# Mutating an antibody Fv against a lipoyl-binding domain

A tyrosine in a surface loop, just after an arginine and a proline, was the most distinctive residue of this site. The target was a lipoyl-binding domain-containing protein from Actinomycetes, and the binder was an antibody Fv.

Target sequence: MVEVLFPMMTGDPQDQGVLTLWLVPDGDAVRPYQVLAEVTIDKFDAEINAPAAGVLTWHVQEGDEVAQGAVIATIA

Starting design: VH: QVQLVESGGGVVQPGRSLRLSCAASGFTFSSYYMHWVRQAPGKGLEWVAVIDDDGSLTYYTDSVKGRFTISRDNSKNTLYLQMNTLRAEDTAVYYCARHNYDEDEQPFYGMDVWGKGTTVTVSS VL: DIQMTQSPSSLSASVGDRVTITCRASQSVGTSLNWYQQKPGKAPKLLIYAASSLQSGVPSRFSGSGSGTDFTLTISSLQPEDFATYYCQQDWQIPLTFGGGTKVEIK

Backbone model:
Amino acid sequence: MVEVLFPMMTGDPQDQGVLTLWLVPDGDAVRPYQVLAEVTIDKFDAEINAPAAGVLTWHVQEGDEVAQGAVIATIA
Amino acid sequence: QVQLVESGGGVVQPGRSLRLSCAASGFTFSSYYMHWVRQAPGKGLEWVAVIDDDGSLTYYTDSVKGRFTISRDNSKNTLYLQMNTLRAEDTAVYYCARHNYDEDEQPFYGMDVWGKGTTVTVSS
Amino acid sequence: DIQMTQSPSSLSASVGDRVTITCRASQSVGTSLNWYQQKPGKAPKLLIYAASSLQSGVPSRFSGSGSGTDFTLTISSLQPEDFATYYCQQDWQIPLTFGGGTKVEIK
Repeated sequence: MVEVLFPMMTGDPQDQGVLTLWLVPDGDAVRPYQVLAEVTIDKFDAEINAPAAGVLTWHVQEGDEVAQGAVIATIA
Repeated sequence: QVQLVESGGGVVQPGRSLRLSCAASGFTFSSYYMHWVRQAPGKGLEWVAVIDDDGSLTYYTDSVKGRFTISRDNSKNTLYLQMNTLRAEDTAVYYCARHNYDEDEQPFYGMDVWGKGTTVTVSS
Repeated sequence: DIQMTQSPSSLSASVGDRVTITCRASQSVGTSLNWYQQKPGKAPKLLIYAASSLQSGVPSRFSGSGSGTDFTLTISSLQPEDFATYYCQQDWQIPLTFGGGTKVEIK
């Protein structure tokens, strides 16, 4: 089981971001480096790529505020 | 044996194009992610691009995005890098590398096979 | 982007010495951290993958440890053929990134 984390994007780990869009449905199979989601924090946007192959399980919903380094999904 | 051989390097002027090839043998090429990694003279390694096993996913380092295109022909066991609008900072030895993953075990197993490299020199 | 910081940038050591090279990621990469050896004029050679797994054909004097942000490559007893430059590299997140390298030289 591999944890997908909200990336560290700012110098203050207390800053929270938002998961803005899931590009892969909850429960779908993913491949390494497939784009899973879009996130934003402060003035930075990022795409989240799968670190591994497997079945994606969402741990957060679109629009949720998420701490940097928090688990946003698992792949298994 | 498992082998990767790059070709297509040379000396070109800025703004010109080159196409690099990487011939794979000794393994099931269509099962692996492939990368280009470059090394400027006297410098460290810099990742350039990746392509997945069937060519549906490609990603690039920012400095080459829009200028370079990674591609593969699995029927010929060959990886390509089309390099357009070459700049002096693209001067490097270019390596192709196999990136192993096991769909049953994660994470990736690193870049376990490398070619010998092909040299690209961009100079006026 | 995940920055990989290697330390030291170079070191001098004698045959038989225990050598330790460190690699720090700017954010967690889990265990998706690889180590490569490169000799002058040659392609890199994979030594360690997944932070601590020894690649086939690599001598057991090489070992890797760590997870998250802090990783270590250790050579338990340096041999003449180990004088080379060593790179760490994360394959957790696009873009893939390498450390700046650590040159190991004979004392």

Numbering runs sequentially along each chain and follows no antibody scheme. At the start, target Tyr33 lay among heavy Tyr33, Tyr59, His99 and Phe108 and light Ile94 and Leu96. Heavy Asp52 and Asp53 formed salt bridges with target Arg31, while light Trp92 rested on target Val2 and Pro51. All structures and outcomes here were computed, and no affinity was measured. Each variant was made from, and compared with, the best design up to that point, called the working design.

1. The sequence containing heavy phenylalanine 108 to tyrosine was predicted to bind more loosely, and was dropped. In CDR-H3, the phenylalanine had lain against target Pro32 and Tyr33, whereas the variant could not be placed reliably on the target. The added hydroxyl may have been unwelcome in that nonpolar contact.

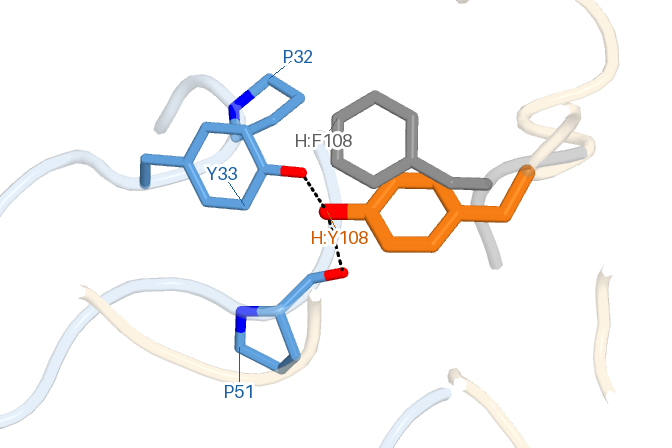
Heavy phenylalanine 108 to tyrosine, with the old side chain gray, the new one orange, and target Pro32, Tyr33 and Pro51 blue. Dashes in these pictures mark polar contacts in a single prediction; a bond that most other predictions lack is treated as absent in the text.

2. What light serine 32 to phenylalanine did was boost predicted binding, and it entered the working design. This CDR-L1 serine had made no lasting contact, but the ring reached target Val2, Pro51 and Ala52. Covering that hydrophobic patch apparently outweighed the loss of hydrogen bonds from heavy Gln106 and light Asp91.

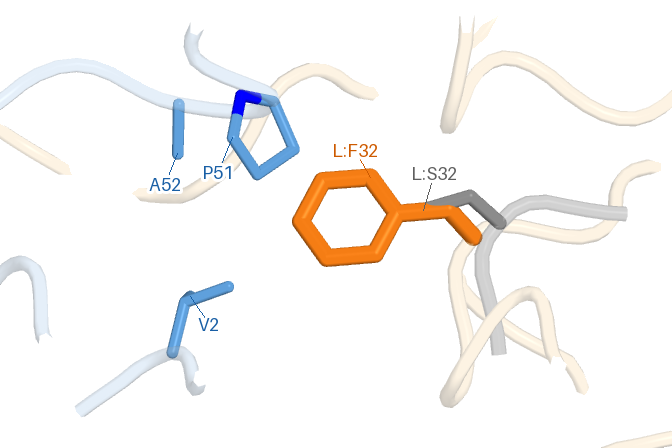
Light serine 32 to phenylalanine, beside target Val2, Pro51 and Ala52.

3. The binder bearing heavy leucine 57 to phenylalanine was expected to stick about as well as the working design, and was not kept. This CDR-H2 side chain traded target Gln34 for target Tyr33, and the light Trp92 backbone gained a hydrogen bond to target Asn49. Heavy Tyr59, however, lost its hold on target Tyr33 and Val35, so gains and losses may have cancelled.

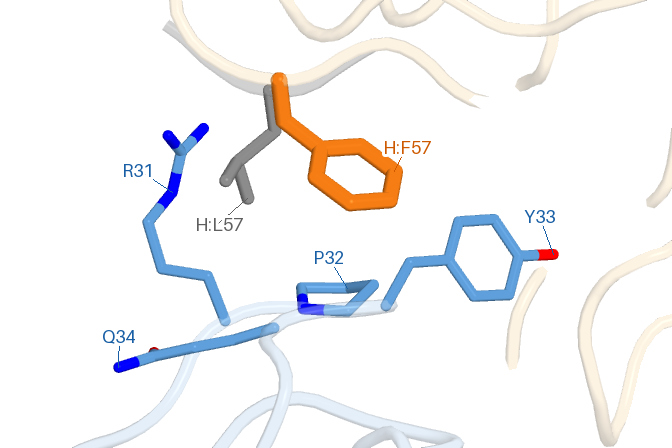
Heavy leucine 57 to phenylalanine, with target Arg31 through Gln34.

4. The light tryptophan 92 to tyrosine variant seemed, in the prediction, to bind far more strongly, and became the working design. In CDR-L3, the tryptophan had leaned on target Val2, Val4 and Pro51. Tyrosine kept the proline contact and hydrogen-bonded to the backbone of target Glu3 and Leu5. A hydroxyl can both donate and accept, which probably suited that stretch of main chain. Light Asp91 also recovered its backbone bond to target Tyr33.

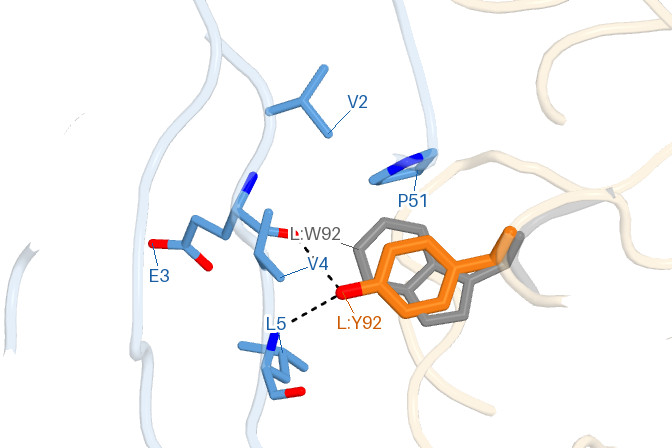
Light tryptophan 92 to tyrosine, with target Val2 through Leu5 and Pro51.

5. With heavy glutamate 103 to aspartate, heavy glutamine 106 to aspartate, light phenylalanine 32 to asparagine and light tyrosine 92 to tryptophan in place, predicted binding fell sharply, and the set was discarded. Neither heavy position engaged the target firmly, before or after. Light Asn32 exchanged the ring's packing for a hydrogen bond to the backbone of target Pro51, and light Trp92 lacked the tyrosine's backbone bonds. Undoing the previous gain probably contributed, though the four effects were not separated.

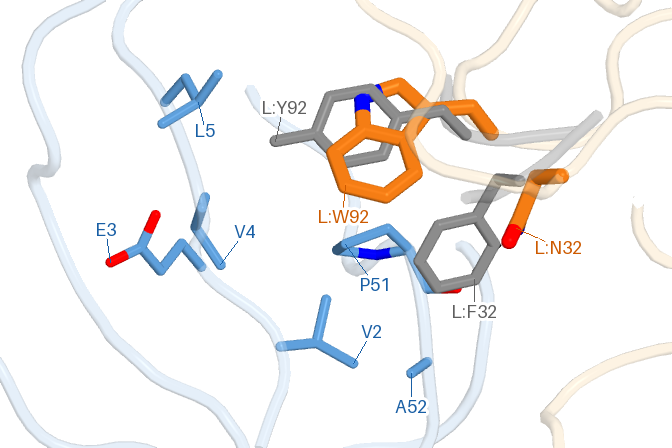
Light tyrosine 92 to tryptophan and phenylalanine 32 to asparagine, with target Val2 through Leu5, Pro51 and Ala52.

6. For the heavy histidine 99 to glutamate variant, the computed strength of binding shrank greatly, so histidine stayed. This CDR-H3 residue only grazed target Tyr33 in the working design, and the variant gave no trustworthy complex. So light a contact hardly explained the loss, although a charge near the enclosed tyrosine may have been costly.

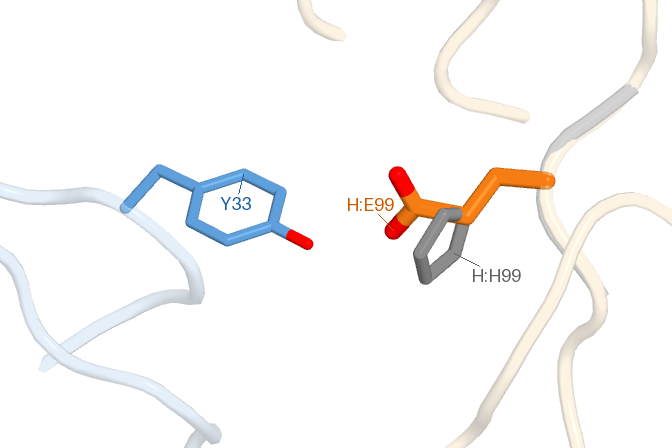
Heavy histidine 99 to glutamate, overlaid on the earlier design's pose beside target Tyr33.

7. The sequence containing heavy glutamate 105 to serine bound with essentially unchanged tightness in the model, and was not adopted. Neither residue at this CDR-H3 position made a persistent contact. Heavy Phe108 slipped off target Tyr33 at no evident cost.

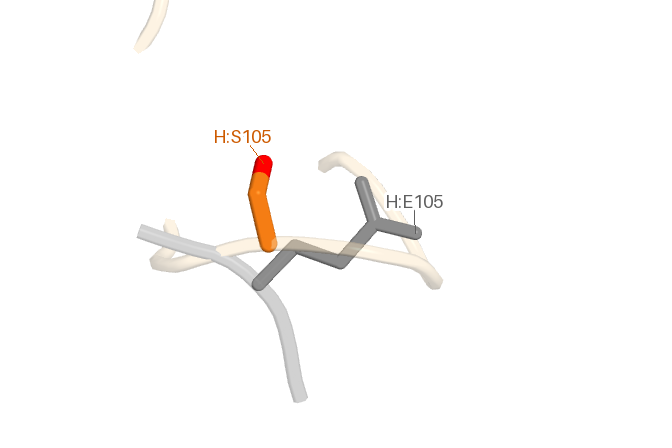
Heavy glutamate 105 to serine, with no target residue near enough to draw.

8. Together, heavy tyrosine 33 to tryptophan, heavy phenylalanine 108 to leucine, light serine 28 to leucine and light tyrosine 92 to isoleucine greatly reduced predicted binding, and were set aside. No dependable pose emerged. Both heavy aromatics had contacted target Pro32 and Tyr33, while light Ser28 had only brushed target Leu5. Isoleucine could not have supplied the hydroxyl of light Tyr92, but no single mutation could be blamed.

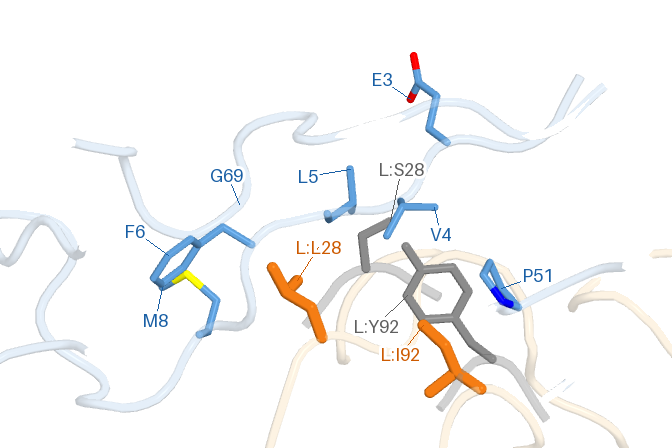
Light tyrosine 92 to isoleucine and serine 28 to leucine, with target residues including Glu3, Leu5, Met8 and Pro51.

9. The binder bearing heavy aspartate 53 to tryptophan was predicted to stick less well than the working design, and was dropped. In CDR-H2, a salt bridge to target Arg31 gave way to packing against that arginine and target Pro32. Heavy Asp54 and Ser56 picked up the arginine, but heavy Tyr59 left target Val35 and light Gln93 left target Asn49. The new packing apparently did not repay those losses.

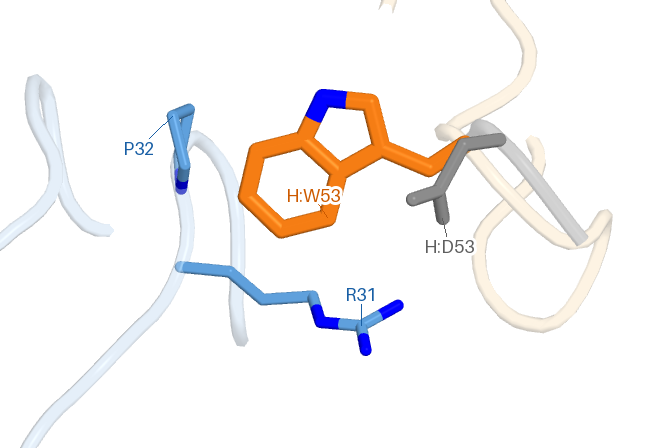
Heavy aspartate 53 to tryptophan, beside target Arg31 and Pro32.

10. The light phenylalanine 32 to isoleucine variant appeared, as modelled, to bind less strongly, so phenylalanine remained. Isoleucine still met target Pro51 but missed Val2 and Ala52, and light Asp91 and Gln93 lost hydrogen bonds. The patch seemed to call for the ring's reach as well as its hydrophobicity.

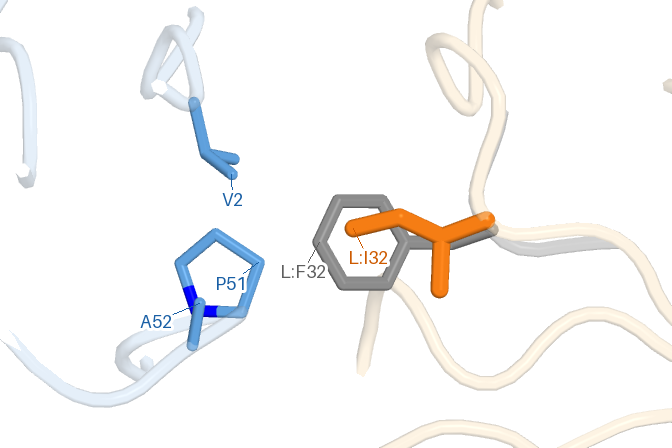
Light phenylalanine 32 to isoleucine, with target Val2, Pro51 and Ala52.

11. With heavy tyrosine 33 to glutamine in place, computed binding fell steeply, and the tyrosine was retained. In CDR-H1, glutamine preserved both the hydrogen bond to the backbone of target Pro32 and the contact with target Tyr33, but no longer packed against the proline. Aromatic rings pair well with proline, and that pairing was probably much of the tyrosine's value.

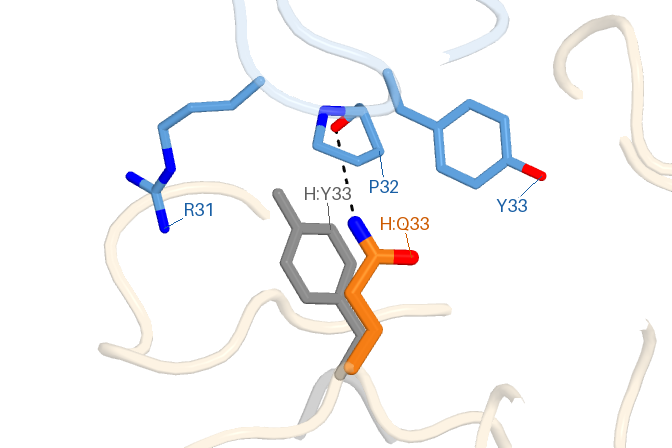
Heavy tyrosine 33 to glutamine, facing target Arg31, Pro32 and Tyr33.

12. For the light aspartate 91 to phenylalanine variant, the predicted strength of binding shrank, and aspartate was kept. Both residues hydrogen-bonded to target Tyr33 through the CDR-L3 backbone, and nothing changed elsewhere, so the contacts left this result unexplained.

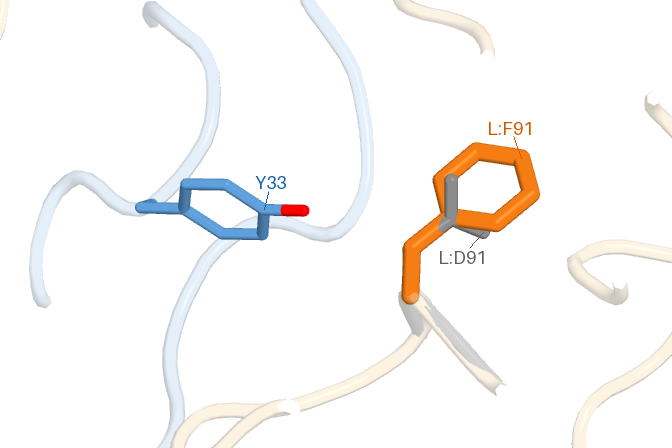
Light aspartate 91 to phenylalanine, next to target Tyr33.

13. The sequence containing heavy aspartate 53 to threonine was computed to bind more loosely, and went no further. Threonine lost the salt bridge to target Arg31 and found no stable contact of its own, although heavy Ser56 bonded to the arginine. Both a large and a small neutral replacement had now fared worse, suggesting that the charge mattered.

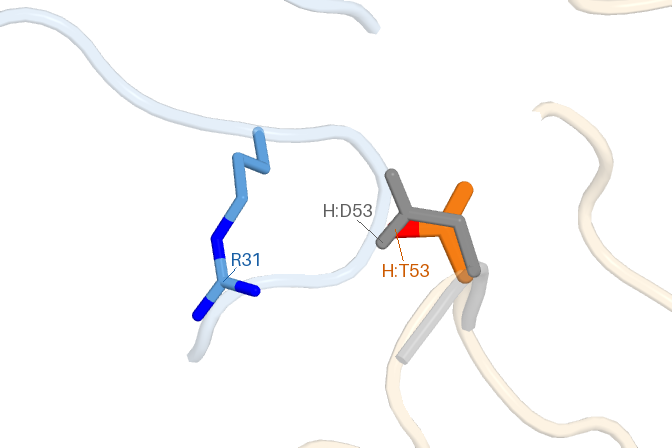
Heavy aspartate 53 to threonine, beside target Arg31.

14. What heavy glutamine 106 to glycine, heavy proline 107 to glutamate, light phenylalanine 32 to asparagine and light tyrosine 92 to tryptophan did together was reduce predicted binding, so the working design stood. Heavy Gly106 made a main-chain hydrogen bond with target Ala53, while heavy Glu107 only skimmed target Val2 and Ala52. Light Asn32 scarcely reached target Pro51, and light Trp92 offered packing without the tyrosine's hydrogen bonds. The light-chain losses plausibly outweighed any heavy-chain gain.

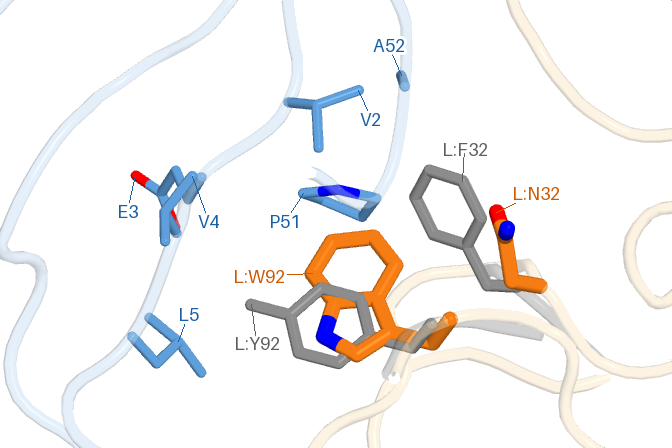
Light tyrosine 92 to tryptophan and phenylalanine 32 to asparagine, near target Val2 through Leu5, Pro51 and Ala52.

15. The binder bearing heavy aspartate 52 to serine, glutamine 106 to glycine, proline 107 to tyrosine and phenylalanine 108 to leucine was predicted to stick better, and became the working design. Heavy Gly106 again bonded to the backbone of target Ala53. Heavy Tyr107 covered target Val2 and Ala52, where proline had merely grazed the alanine, and heavy Leu108 maintained the contacts with target Pro32 and Tyr33. Heavy Ser52 gave up a salt bridge to target Arg31, but heavy Asp54 formed one, with Ser56 and Leu57 of the same loop also engaging the arginine. The gain could be credited only to the set.

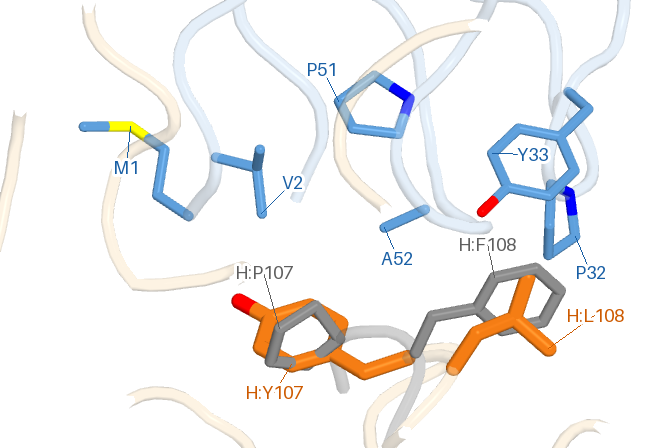
Heavy phenylalanine 108 to leucine and proline 107 to tyrosine, with target residues including Val2, Pro32, Tyr33 and Ala52.

16. The heavy serine 56 to alanine variant seemed, by prediction, to bind about as strongly as the working design, and was not taken up. Alanine lost the CDR-H2 hydrogen bond to target Arg31 and made only glancing contact. That bond was perhaps dispensable while heavy Asp54 held the arginine.

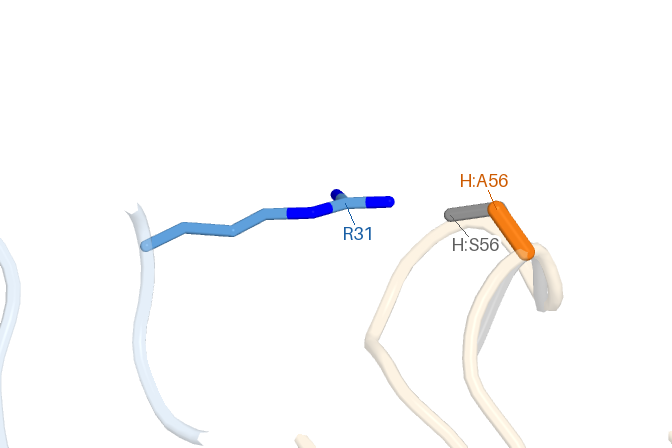
Heavy serine 56 to alanine, beside target Arg31.

The best design overall was variant 15, predicted to bind far better than the start, with a confidently modelled interface. It carried light Phe32 and Tyr92 with heavy Ser52, Gly106, Tyr107 and Leu108.

Final design: VH: QVQLVESGGGVVQPGRSLRLSCAASGFTFSSYYMHWVRQAPGKGLEWVAVISDDGSLTYYTDSVKGRFTISRDNSKNTLYLQMNTLRAEDTAVYYCARHNYDEDEGYLYGMDVWGKGTTVTVSS VL: DIQMTQSPSSLSASVGDRVTITCRASQSVGTFLNWYQQKPGKAPKLLIYAASSLQSGVPSRFSGSGSGTDFTLTISSLQPEDFATYYCQQDYQIPLTFGGGTKVEIK

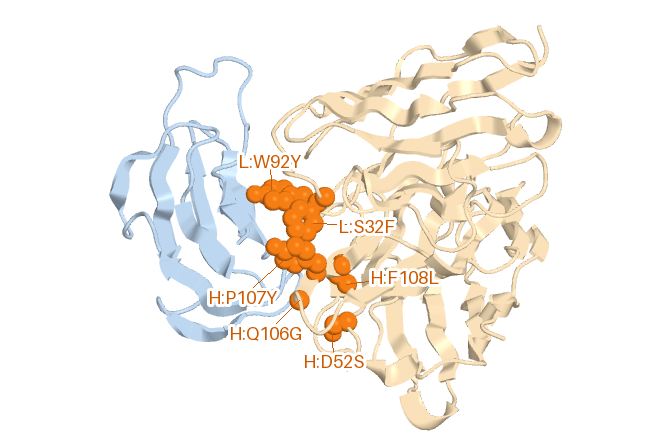
The whole final complex, with the target pale blue, the binder pale orange, and side chains that differ from the start as orange spheres.

The predictions favored a binder that enclosed target Pro32 and Tyr33, using tyrosine at heavy 33, histidine at heavy 99 and a nonpolar residue at heavy 108, either phenylalanine or, in the final combination, leucine. Heavy Tyr59 and light Ile94 and Leu96 completed the enclosure but were never varied. On the patch formed by target Val2, Pro51 and Ala52, they favored phenylalanine at light 32, with tyrosine at light 92 bonding to the nearby target backbone. Heavy Gly106 and Tyr107 extended that surface, though they were favored only as part of a set. Target Arg31 appeared best served by an acidic CDR-H2: aspartate was preferred at heavy 53 when tested, although heavy Asp54 made the final salt bridge.

The changes to avoid, by the same predictions, were glutamate at heavy 99, glutamine at heavy 33, tyrosine at heavy 108, phenylalanine at light 91, a smaller side chain at light 32, and loss of the tyrosine at light 92.